# Editing an antibody Fv against a Brevibacterium DUF4303 domain-containing protein

Target, a DUF4303 domain-containing protein from Brevibacterium: MTLTATLRDSFAAGFTQLTDCHDRGEVVGYGVCSDGDAHSLYLAAHTRTARDEQIAEDPEGAVDYVWTSDEWDLPHEDDAAVDLVLAANHAVEALDISNIDARRGLVWTTVVDVMAQLVEEGFFERSPDAIRVVLVTDGVDEAAQVG

Starting Fv, numbered sequentially along each chain: VH: EVQLQESGPSLVKPSQTLSLTCSVTGDSVTSSDWSWIRKFPGNKLEYMGYISYYGFKYYHPSLKSRISITRDTSKNQHYLQLSSVTTEDTATYYCANDGMAYWGEGTLVTVSA VL: DIVLTQSPATLSVTPGDSVSLSCRASQSVYNLVHWYQQKSHESPRLLIKYANQLLSGIPSRFSGSGSGTDFTLSINSVETEDFGMYFCQQAIAELPTFGGGTKLEIK

Computed backbone of the complex, before any changes:
Amino acid sequence: MTLTATLRDSFAAGFTQLTDCHDRGEVVGYGVCSDGDAHSLYLAAHTRTARDEQIAEDPEGAVDYVWTSDEWDLPHEDDAAVDLVLAANHAVEALDISNIDARRGLVWTTVVDVMAQLVEEGFFERSPDAIRVVLVTDGVDEAAQVG
Amino acid sequence: EVQLQESGPSLVKPSQTLSLTCSVTGDSVTSSDWSWIRKFPGNKLEYMGYISYYGFKYYHPSLKSRISITRDTSKNQHYLQLSSVTTEDTATYYCANDGMAYWGEGTLVTVSA
Amino acid sequence: DIVLTQSPATLSVTPGDSVSLSCRASQSVYNLVHWYQQKSHESPRLLIKYANQLLSGIPSRFSGSGSGTDFTLSINSVETEDFGMYFCQQAIAELPTFGGGTKLEIK
Repeated sequence: MTLTATLRDSFAAGFTQLTDCHDRGEVVGYGVCSDGDAHSLYLAAHTRTARDEQIAEDPEGAVDYVWTSDEWDLPHEDDAAVDLVLAANHAVEALDISNIDARRGLVWTTVVDVMAQLVEEGFFERSPDAIRVVLVTDGVDEAAQVG
Repeated sequence: EVQLQESGPSLVKPSQTLSLTCSVTGDSVTSSDWSWIRKFPGNKLEYMGYISYYGFKYYHPSLKSRISITRDTSKNQHYLQLSSVTTEDTATYYCANDGMAYWGEGTLVTVSA
Repeated sequence: DIVLTQSPATLSVTPGDSVSLSCRASQSVYNLVHWYQQKSHESPRLLIKYANQLLSGIPSRFSGSGSGTDFTLSINSVETEDFGMYFCQQAIAELPTFGGGTKLEIK
């Protein structure tokens, strides 16, 4: 199997597991997050209920509660140790690319392309207003909305 | 472990639709991708396409107008349909699972007038 | 399109010999190459992922190396059950493509 197909199937499965306790219409954010060296990936999601409570309690933080996956509700702390994208992380960890810019380019471009494919294929159709982002969590945070 | 078995006709006439079934069994069936691959005379392998557990499909561009991969999860089966076949579609057809870690036994399909 | 060229097309050896099978990609695929074995009248079997990661249950006499465009599958002391076809597969493009194969046969 290819890198793209591995990540796509892994993200679809991981997002389904991550949000399985919620109506898909309750999800307002889906995120794929990467460390700054592109060695690992993890998923995040946000619910309307959690977002609205955050904003109601701290209106000045609203931009962060909408766009920053570090503030998002899912996974909950009890579930945070579970690697929902084990196959994707195995594939990324197996990459033997010493040039960090080439590694970042391959991994992050693939993640963005996969998220775009999931949009085109209707994976997110039950959450039509949800934002879909790819985030880097090192000292240069970067977000790209997909779709 | 995981066992895959292809079934279907061994002879198909040109212009007809080739239809194959892959049946999956096993104690540790982990649902993932379901692929179809064919091996031509002369040992050339061609990846035809797949369907993911969640129903996403990717097809080889040269086959995109003629191929359909579908599934019935209640039966643990997935299906290949290839329309408008020619003698150039004569090959051994394999189904595969889990990133091609598990392969069926293969079935030879001959396209002949 | 990424073309994988395997050489030699046929390799005739005596059991106990050590061999190397070549796979060359038309452009860099990093280490995203997998290797398959297909014995006569059997289906393909995945041996190696990501150029050098042996799957569980594959004998340690098999090994893989390479990155970029040049890849090698090595068999240290060939056994009689090792004869058959060997295919490389690139895993960087959207869909897999396979090399033309190397036939390992008894001399």

All structures and binding outcomes here were computed, not measured.

## Variant 1: L:E94T

In CDR-L3 of the light chain (prefix L:), L:Glu94 hydrogen-bonded to the target's Gln117 and, through its backbone, to Thr2. Replacing it with threonine was predicted to boost binding, and the variant became the running best.

L:Thr94 kept the Gln117 bond and packed on Ala5, though the Thr2 bond dropped out. On the heavy chain (prefix H:), H:Tyr50 and H:Ser52 gained contacts with the target's Asp9, and H:Asp33 no longer crowded that like charge, while H:Tyr54 lost Ala12 and Thr16. A compact, neutral side chain probably sat better against this helix.

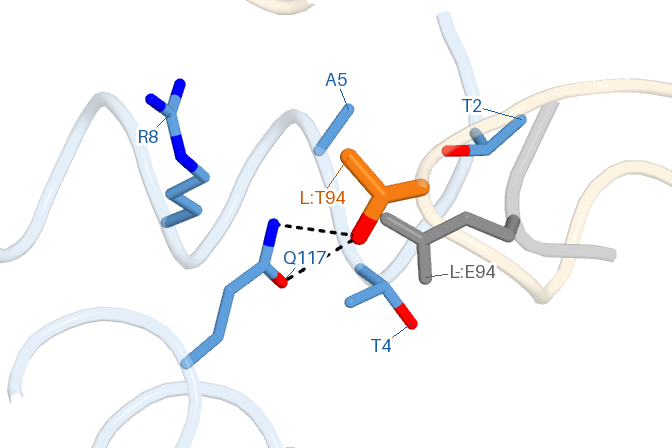
L:E94T beside the target's Thr2, Ala5 and Gln117, with the old side chain gray, the new one orange and target residues blue. Dashes in these pictures mark polar contacts in a single prediction; only those that persist from model to model count as bonds in the text.

## Variant 2: H:F56V

H:Phe56, in CDR-H2, lay across the target's Asp9, Ala12 and Ala13. With valine there, the Fv underperformed the running best in silico, and the edit was dropped.

H:Val56 only grazed Arg8 and Ala12. Alanines leave a flat patch on a helix, which a broad ring can probably cover much better than a short, branched side chain.

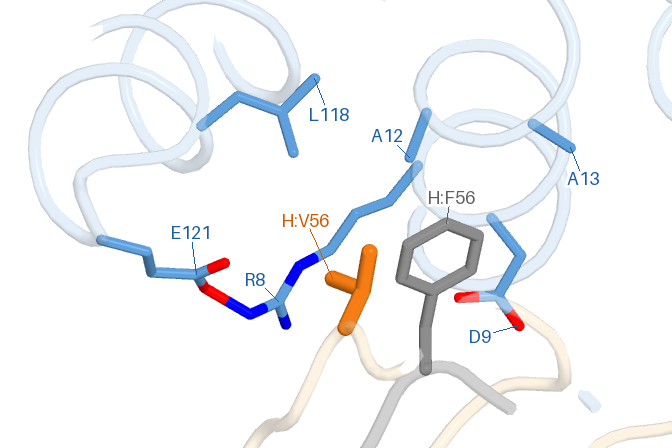
H:F56V with the target's Arg8, Asp9, Ala12 and Ala13.

## Variant 3: L:I92L

L:Ile92, in CDR-L3, hydrogen-bonded through its backbone to the target's Thr4 and packed against Leu106. The swap to leucine left predicted binding about the same, so the running best stood.

L:Leu92 preserved the Thr4 bonds but lost the Leu106 contact. The backbone seemed to be doing most of the work here.

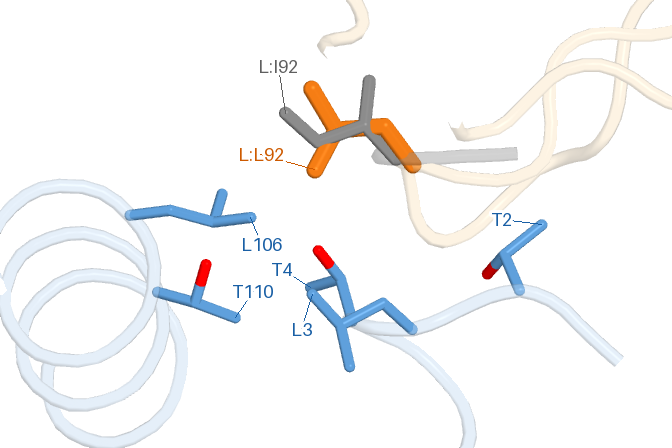
L:I92L near the target's Leu3, Thr4 and Leu106.

## Variant 4: L:A91Y

Next door, L:Ala91 shared a backbone-to-backbone hydrogen bond with the target's Leu3. The tyrosine variant was expected to be a far weaker binder and was discarded.

No reliable binding geometry emerged. Backbone pairing needs a close approach, so a likely explanation was that the large ring had no room.

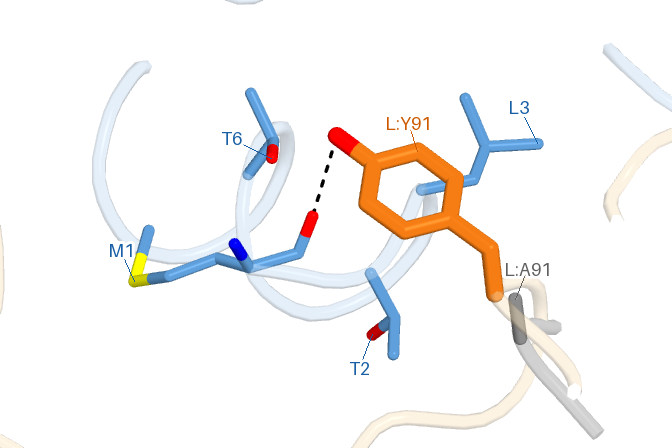
L:A91Y beside the target's Met1, Thr2 and Leu3.

## Variant 5: H:Y54I + H:G99Y + L:Y30R

H:Tyr54 in CDR-H2 rested on the target's Ala13, H:Gly99 in CDR-H3 brushed Met1, and L:Tyr30 in CDR-L1 packed on Ile97 and Leu106. Together, the edits were predicted to diminish binding sharply, and none was kept.

The complex could not be modelled with confidence. Arginine may have suited the hydrophobic Ile97/Leu106 patch poorly, or tyrosine may have crowded Met1, but the three effects could not be separated.

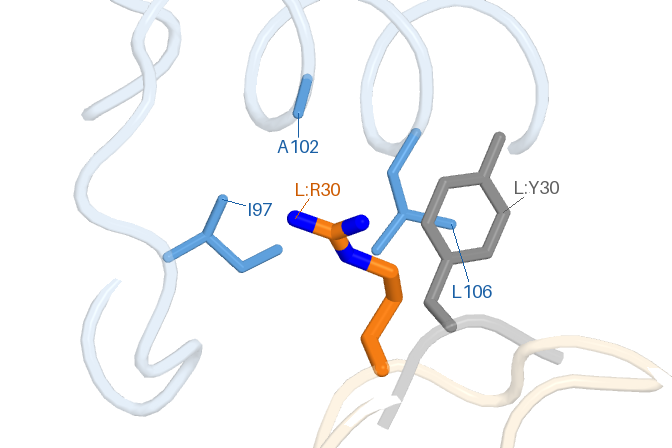
L:Y30R with the target's Ile97, Ala102 and Leu106.

## Variant 6: H:Y50H + H:Y58F

Both edits fell in CDR-H2. H:Tyr50 packed on the target's Ala5 and Asp9 and hydrogen-bonded to Arg8 and Asp9, while H:Tyr58 made only glancing contact with Arg8, Gln117 and Glu121. The pair outperformed the running best in silico and was carried forward.

H:His50 retained the Asp9 bond and packed on Met1, H:Phe58 settled against Arg8, and H:Gly99 gained a backbone bond to Met1. Histidine can donate a hydrogen bond to a carboxylate while taking less space than tyrosine, and aromatic rings pair well with arginine. Slimmer rings may have let the target sit closer, though neither edit was tested alone.

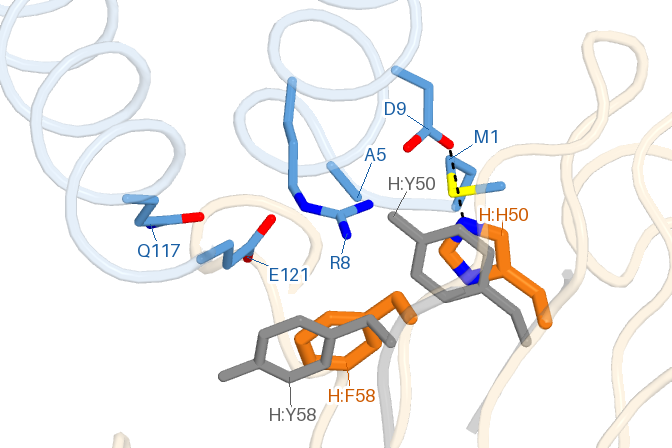
H:Y50H + H:Y58F with the target's Met1, Ala5, Arg8 and Asp9.

## Variant 7: H:H50T + H:S52N + L:L32S

H:His50 held the target's Met1 and Asp9, H:Ser52 also touched Asp9, and L:Leu32 in CDR-L1 packed on Leu3 and Leu95. This combination was expected to be a much weaker binder, leaving the running best unchanged.

It gave no dependable pose. Threonine was perhaps too short to replace histidine, and serine offered little to two leucines, but any of the edits could have been responsible.

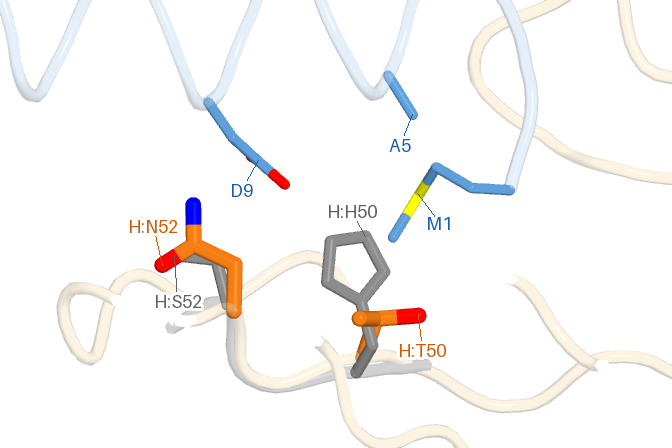
H:H50T + H:S52N laid onto the earlier design's pose, near the target's Met1, Ala5 and Asp9.

## Variant 8: H:G99D

H:Gly99 was now paired with the backbone of the target's Met1. Aspartate was predicted to diminish binding and was not adopted.

H:Asp99 packed on Met1 without that hydrogen bond. New contacts from H:Tyr54 to Gln17 and from H:Phe56 to Phe123 did not compensate. Putting a charged side chain into this close junction probably carried a cost.

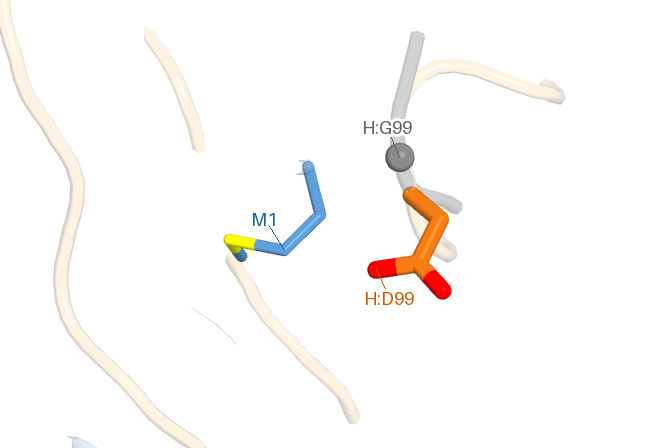
H:G99D beside the target's Met1.

## Variant 9: H:G99S + L:N31E + L:Y50N

Here H:Gly99, the backbone partner of the target's Met1, changed along with L:Asn31 in CDR-L1, which skimmed Asp96, and L:Tyr50 in CDR-L2, which packed on Ala94. The variant performed about level with the running best in silico and did not replace it.

H:Ser99 traded the Met1 bond for packing, L:Glu31 lightly touched Asp96 and Ile97, L:Asn50 grazed Ala94, and H:Phe56 reached Phe123. Unless the edits offset one another, the Met1 bond was dispensable, suggesting that aspartate's charge or size had been the trouble at H:99.

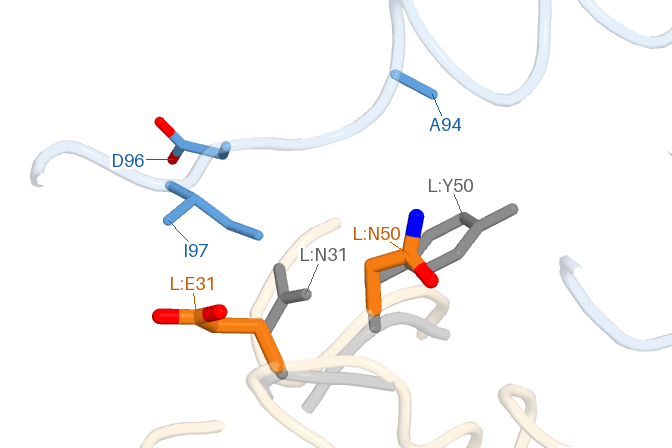
L:N31E + L:Y50N with the target's Ala94, Asp96 and Ile97.

## Variant 10: H:F56S + H:M100Y + L:T94D

H:Phe56 covered the target's Ala12 and Ala13, and H:Met100 in CDR-H3 just reached Met1. L:Thr94 packed on Thr4 and Ala5 and, in this running best, bonded to both Thr2 and Gln117. The triple underperformed by a wide margin in silico and was set aside.

No trustworthy complex was obtained. Losing the ring at H:56 and restoring an acid at L:94 both ran against earlier single-edit results, although the bulky H:Tyr100 may also have contributed.

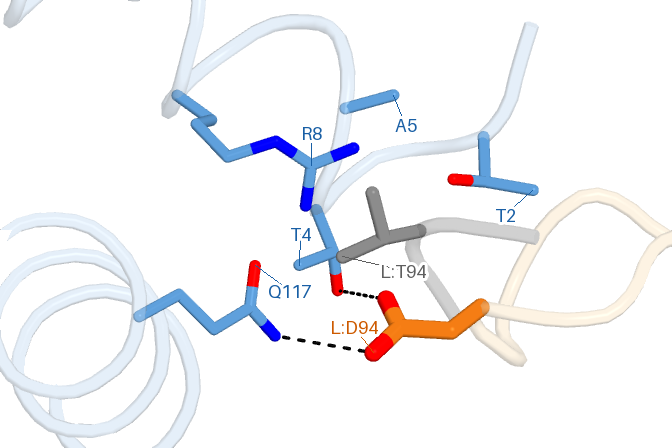
L:T94D with the target's Thr2, Thr4, Ala5 and Gln117.

## Variant 11: H:F58Q + L:Y50W

H:Phe58 lay against the target's Arg8, and L:Tyr50 against Ala94. Predicted binding fell steeply with these two edits, so the running best stayed.

L:Trp50 packed on Ala91 and Ala94, and a few contacts appeared elsewhere, but H:Gln58 found no steady partner. H:His50 lost Met1 and Asp9, while H:Asp33 left Met1 and again sat close to Asp9. Either removing the ring on Arg8 or wedging in tryptophan may have shifted the Fv off its heavy-chain contacts.

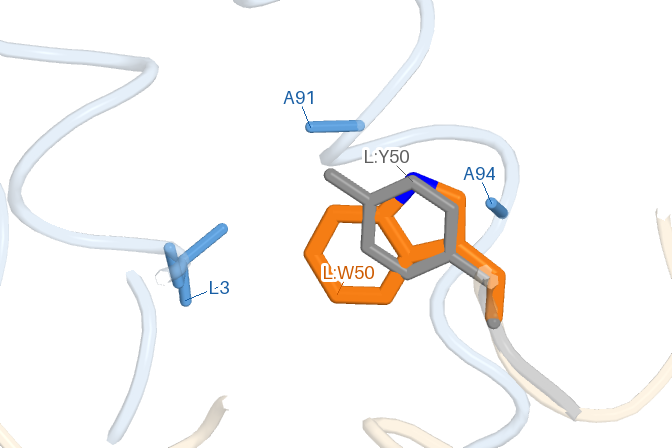
L:Y50W near the target's Leu3, Ala91 and Ala94, with the old binder laid onto the new pose.

## Variant 12: L:A91H

This edit put histidine in place of L:Ala91, whose backbone bonded to the target's Leu3. The result was expected to be a far weaker binder and was not kept.

L:His91 retained the Leu3 bond, added one to the Met1 backbone and packed on Thr2. However, H:Phe58 lost Arg8, and L:Thr94 lost its Thr2 bond. As with tyrosine, extra bulk probably disturbed the surrounding fit, outweighing the local gains.

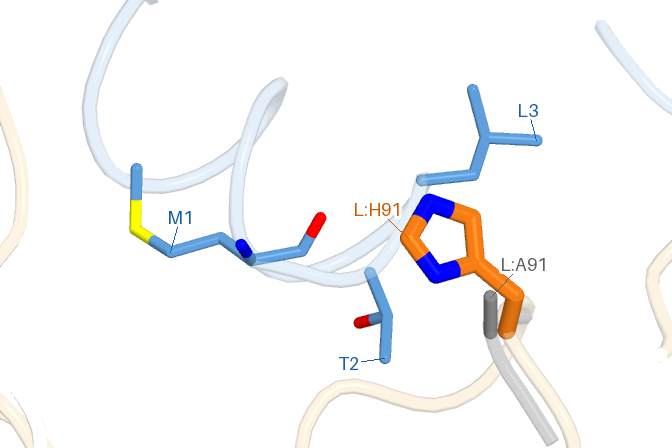
L:A91H with the target's Met1, Thr2 and Leu3.

## Variant 13: H:S52T + L:Y50I + L:I92L

H:Ser52 touched the target's Asp9, L:Tyr50 packed on Ala94, and L:Ile92 bonded to Thr4 while touching Leu106. These edits were predicted to boost binding, and all three entered the running best.

H:Thr52 and L:Ile50 kept their predecessors' partners, L:Leu92 again held Thr4 but gave up Leu106, and L:Asn31 gained a bond to the Asp96 backbone. Since L:I92L alone had been neutral in an earlier background, the benefit more likely came from the other edits or the combination. The small contact changes did not clearly explain it.

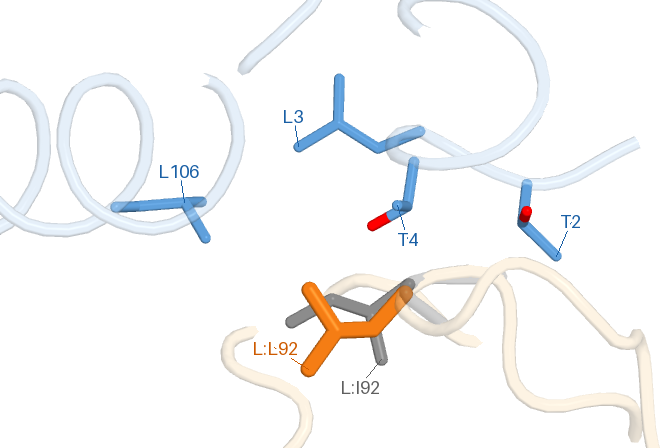
L:I92L beside the target's Thr2, Leu3, Thr4 and Leu106.

## Variant 14: H:F58L + L:P96L

H:Phe58 packed on the target's Arg8, and L:Pro96 in CDR-L3 on Thr2. With leucine at both positions, the Fv underperformed badly in silico, and the edits were dropped.

Its placement on the target was uncertain. Leucine lacks a flat face for arginine, and removing proline may have loosened CDR-L3. Either could have accounted for the loss.

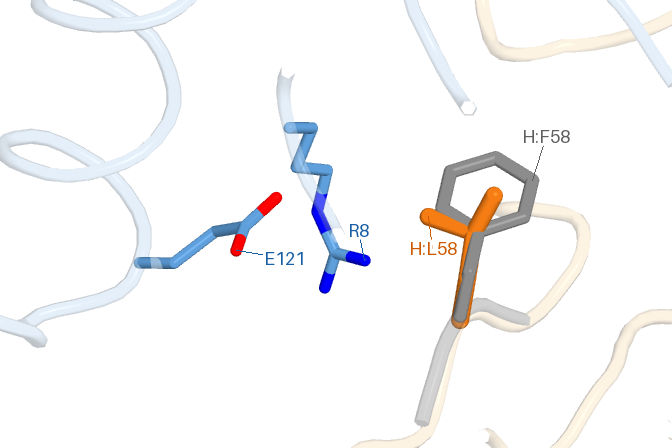
H:F58L laid onto the earlier design's pose, near the target's Arg8 and Glu121.

## Variant 15: H:M100T + L:A93L + L:T94S

H:Met100 grazed the target's Met1, and the backbones of L:Ala93 and L:Thr94 bonded to Thr2. L:Thr94 also packed on Ala5 and bonded to Gln117. The set was predicted to diminish binding greatly and was not carried forward.

H:Thr100 gained a bond to the Met1 backbone and L:Leu93 kept Thr2, but L:Ser94 held only Gln117, and H:Phe58 lost Arg8. Threonine's methyl group may have helped seat this region, though its removal was not tested alone.

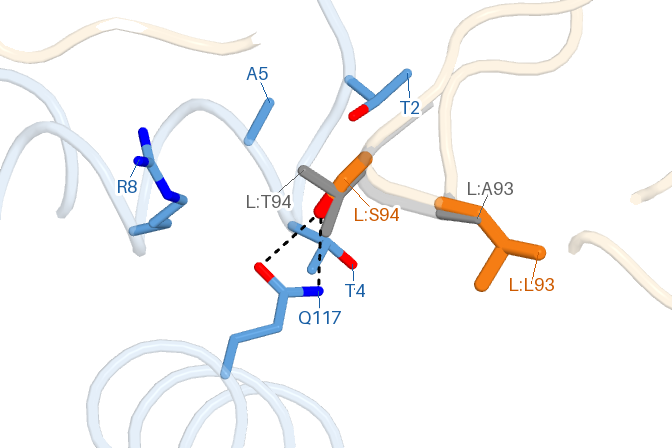
L:A93L + L:T94S with the target's Thr2, Ala5, Arg8 and Gln117.

## The overall best design

Variant 13 was the overall best, expected to be a far stronger binder than the start, with a confidently modelled interface. It carried H:Y50H + H:S52T + H:Y58F + L:Y50I + L:I92L + L:E94T.

Final Fv: VH: EVQLQESGPSLVKPSQTLSLTCSVTGDSVTSSDWSWIRKFPGNKLEYMGHITYYGFKFYHPSLKSRISITRDTSKNQHYLQLSSVTTEDTATYYCANDGMAYWGEGTLVTVSA VL: DIVLTQSPATLSVTPGDSVSLSCRASQSVYNLVHWYQQKSHESPRLLIKIANQLLSGIPSRFSGSGSGTDFTLSINSVETEDFGMYFCQQALATLPTFGGGTKLEIK

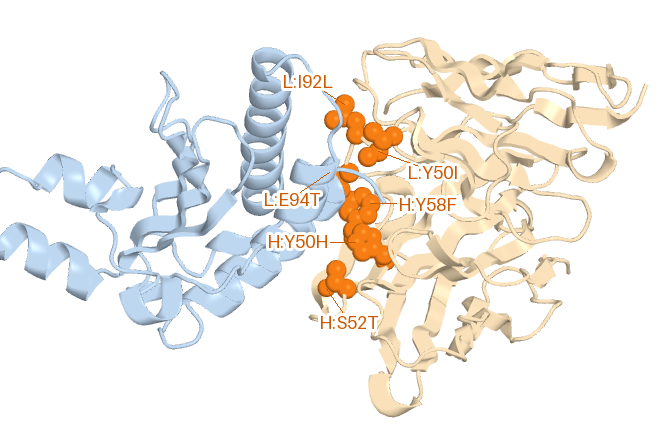
The whole final complex, with the target pale blue, the binder pale orange and side chains that differ from the start as orange spheres.

## What this target wants from a binder

The predictions favored a close fit around the target's Met1 to Thr4, held largely by the backbone of L:91 to L:94. That meant small alanine at L:91, isoleucine or leucine at L:92, and threonine at L:94 to meet Ala5 and Gln117. Near Met1, H:99 did best as glycine, with serine apparently tolerated.

Along the adjoining helix, they favored an aromatic ring at H:56 over Ala12 and Ala13. Histidine at H:50 and threonine at H:52 facing Asp9, phenylalanine at H:58 on Arg8, and isoleucine at L:50 on Ala94 were also favored, though only as parts of combinations. L:Tyr30, L:Leu32 and L:Pro96 supplied hydrophobic packing that seemed worth preserving, but were never changed alone.

The clearest things to avoid were rings at L:91, acids at L:94 or H:99, and a small side chain at H:56. Every variant that lost the H:Phe58 contact with Arg8 was predicted to bind far more weakly, even when it gained hydrogen bonds elsewhere.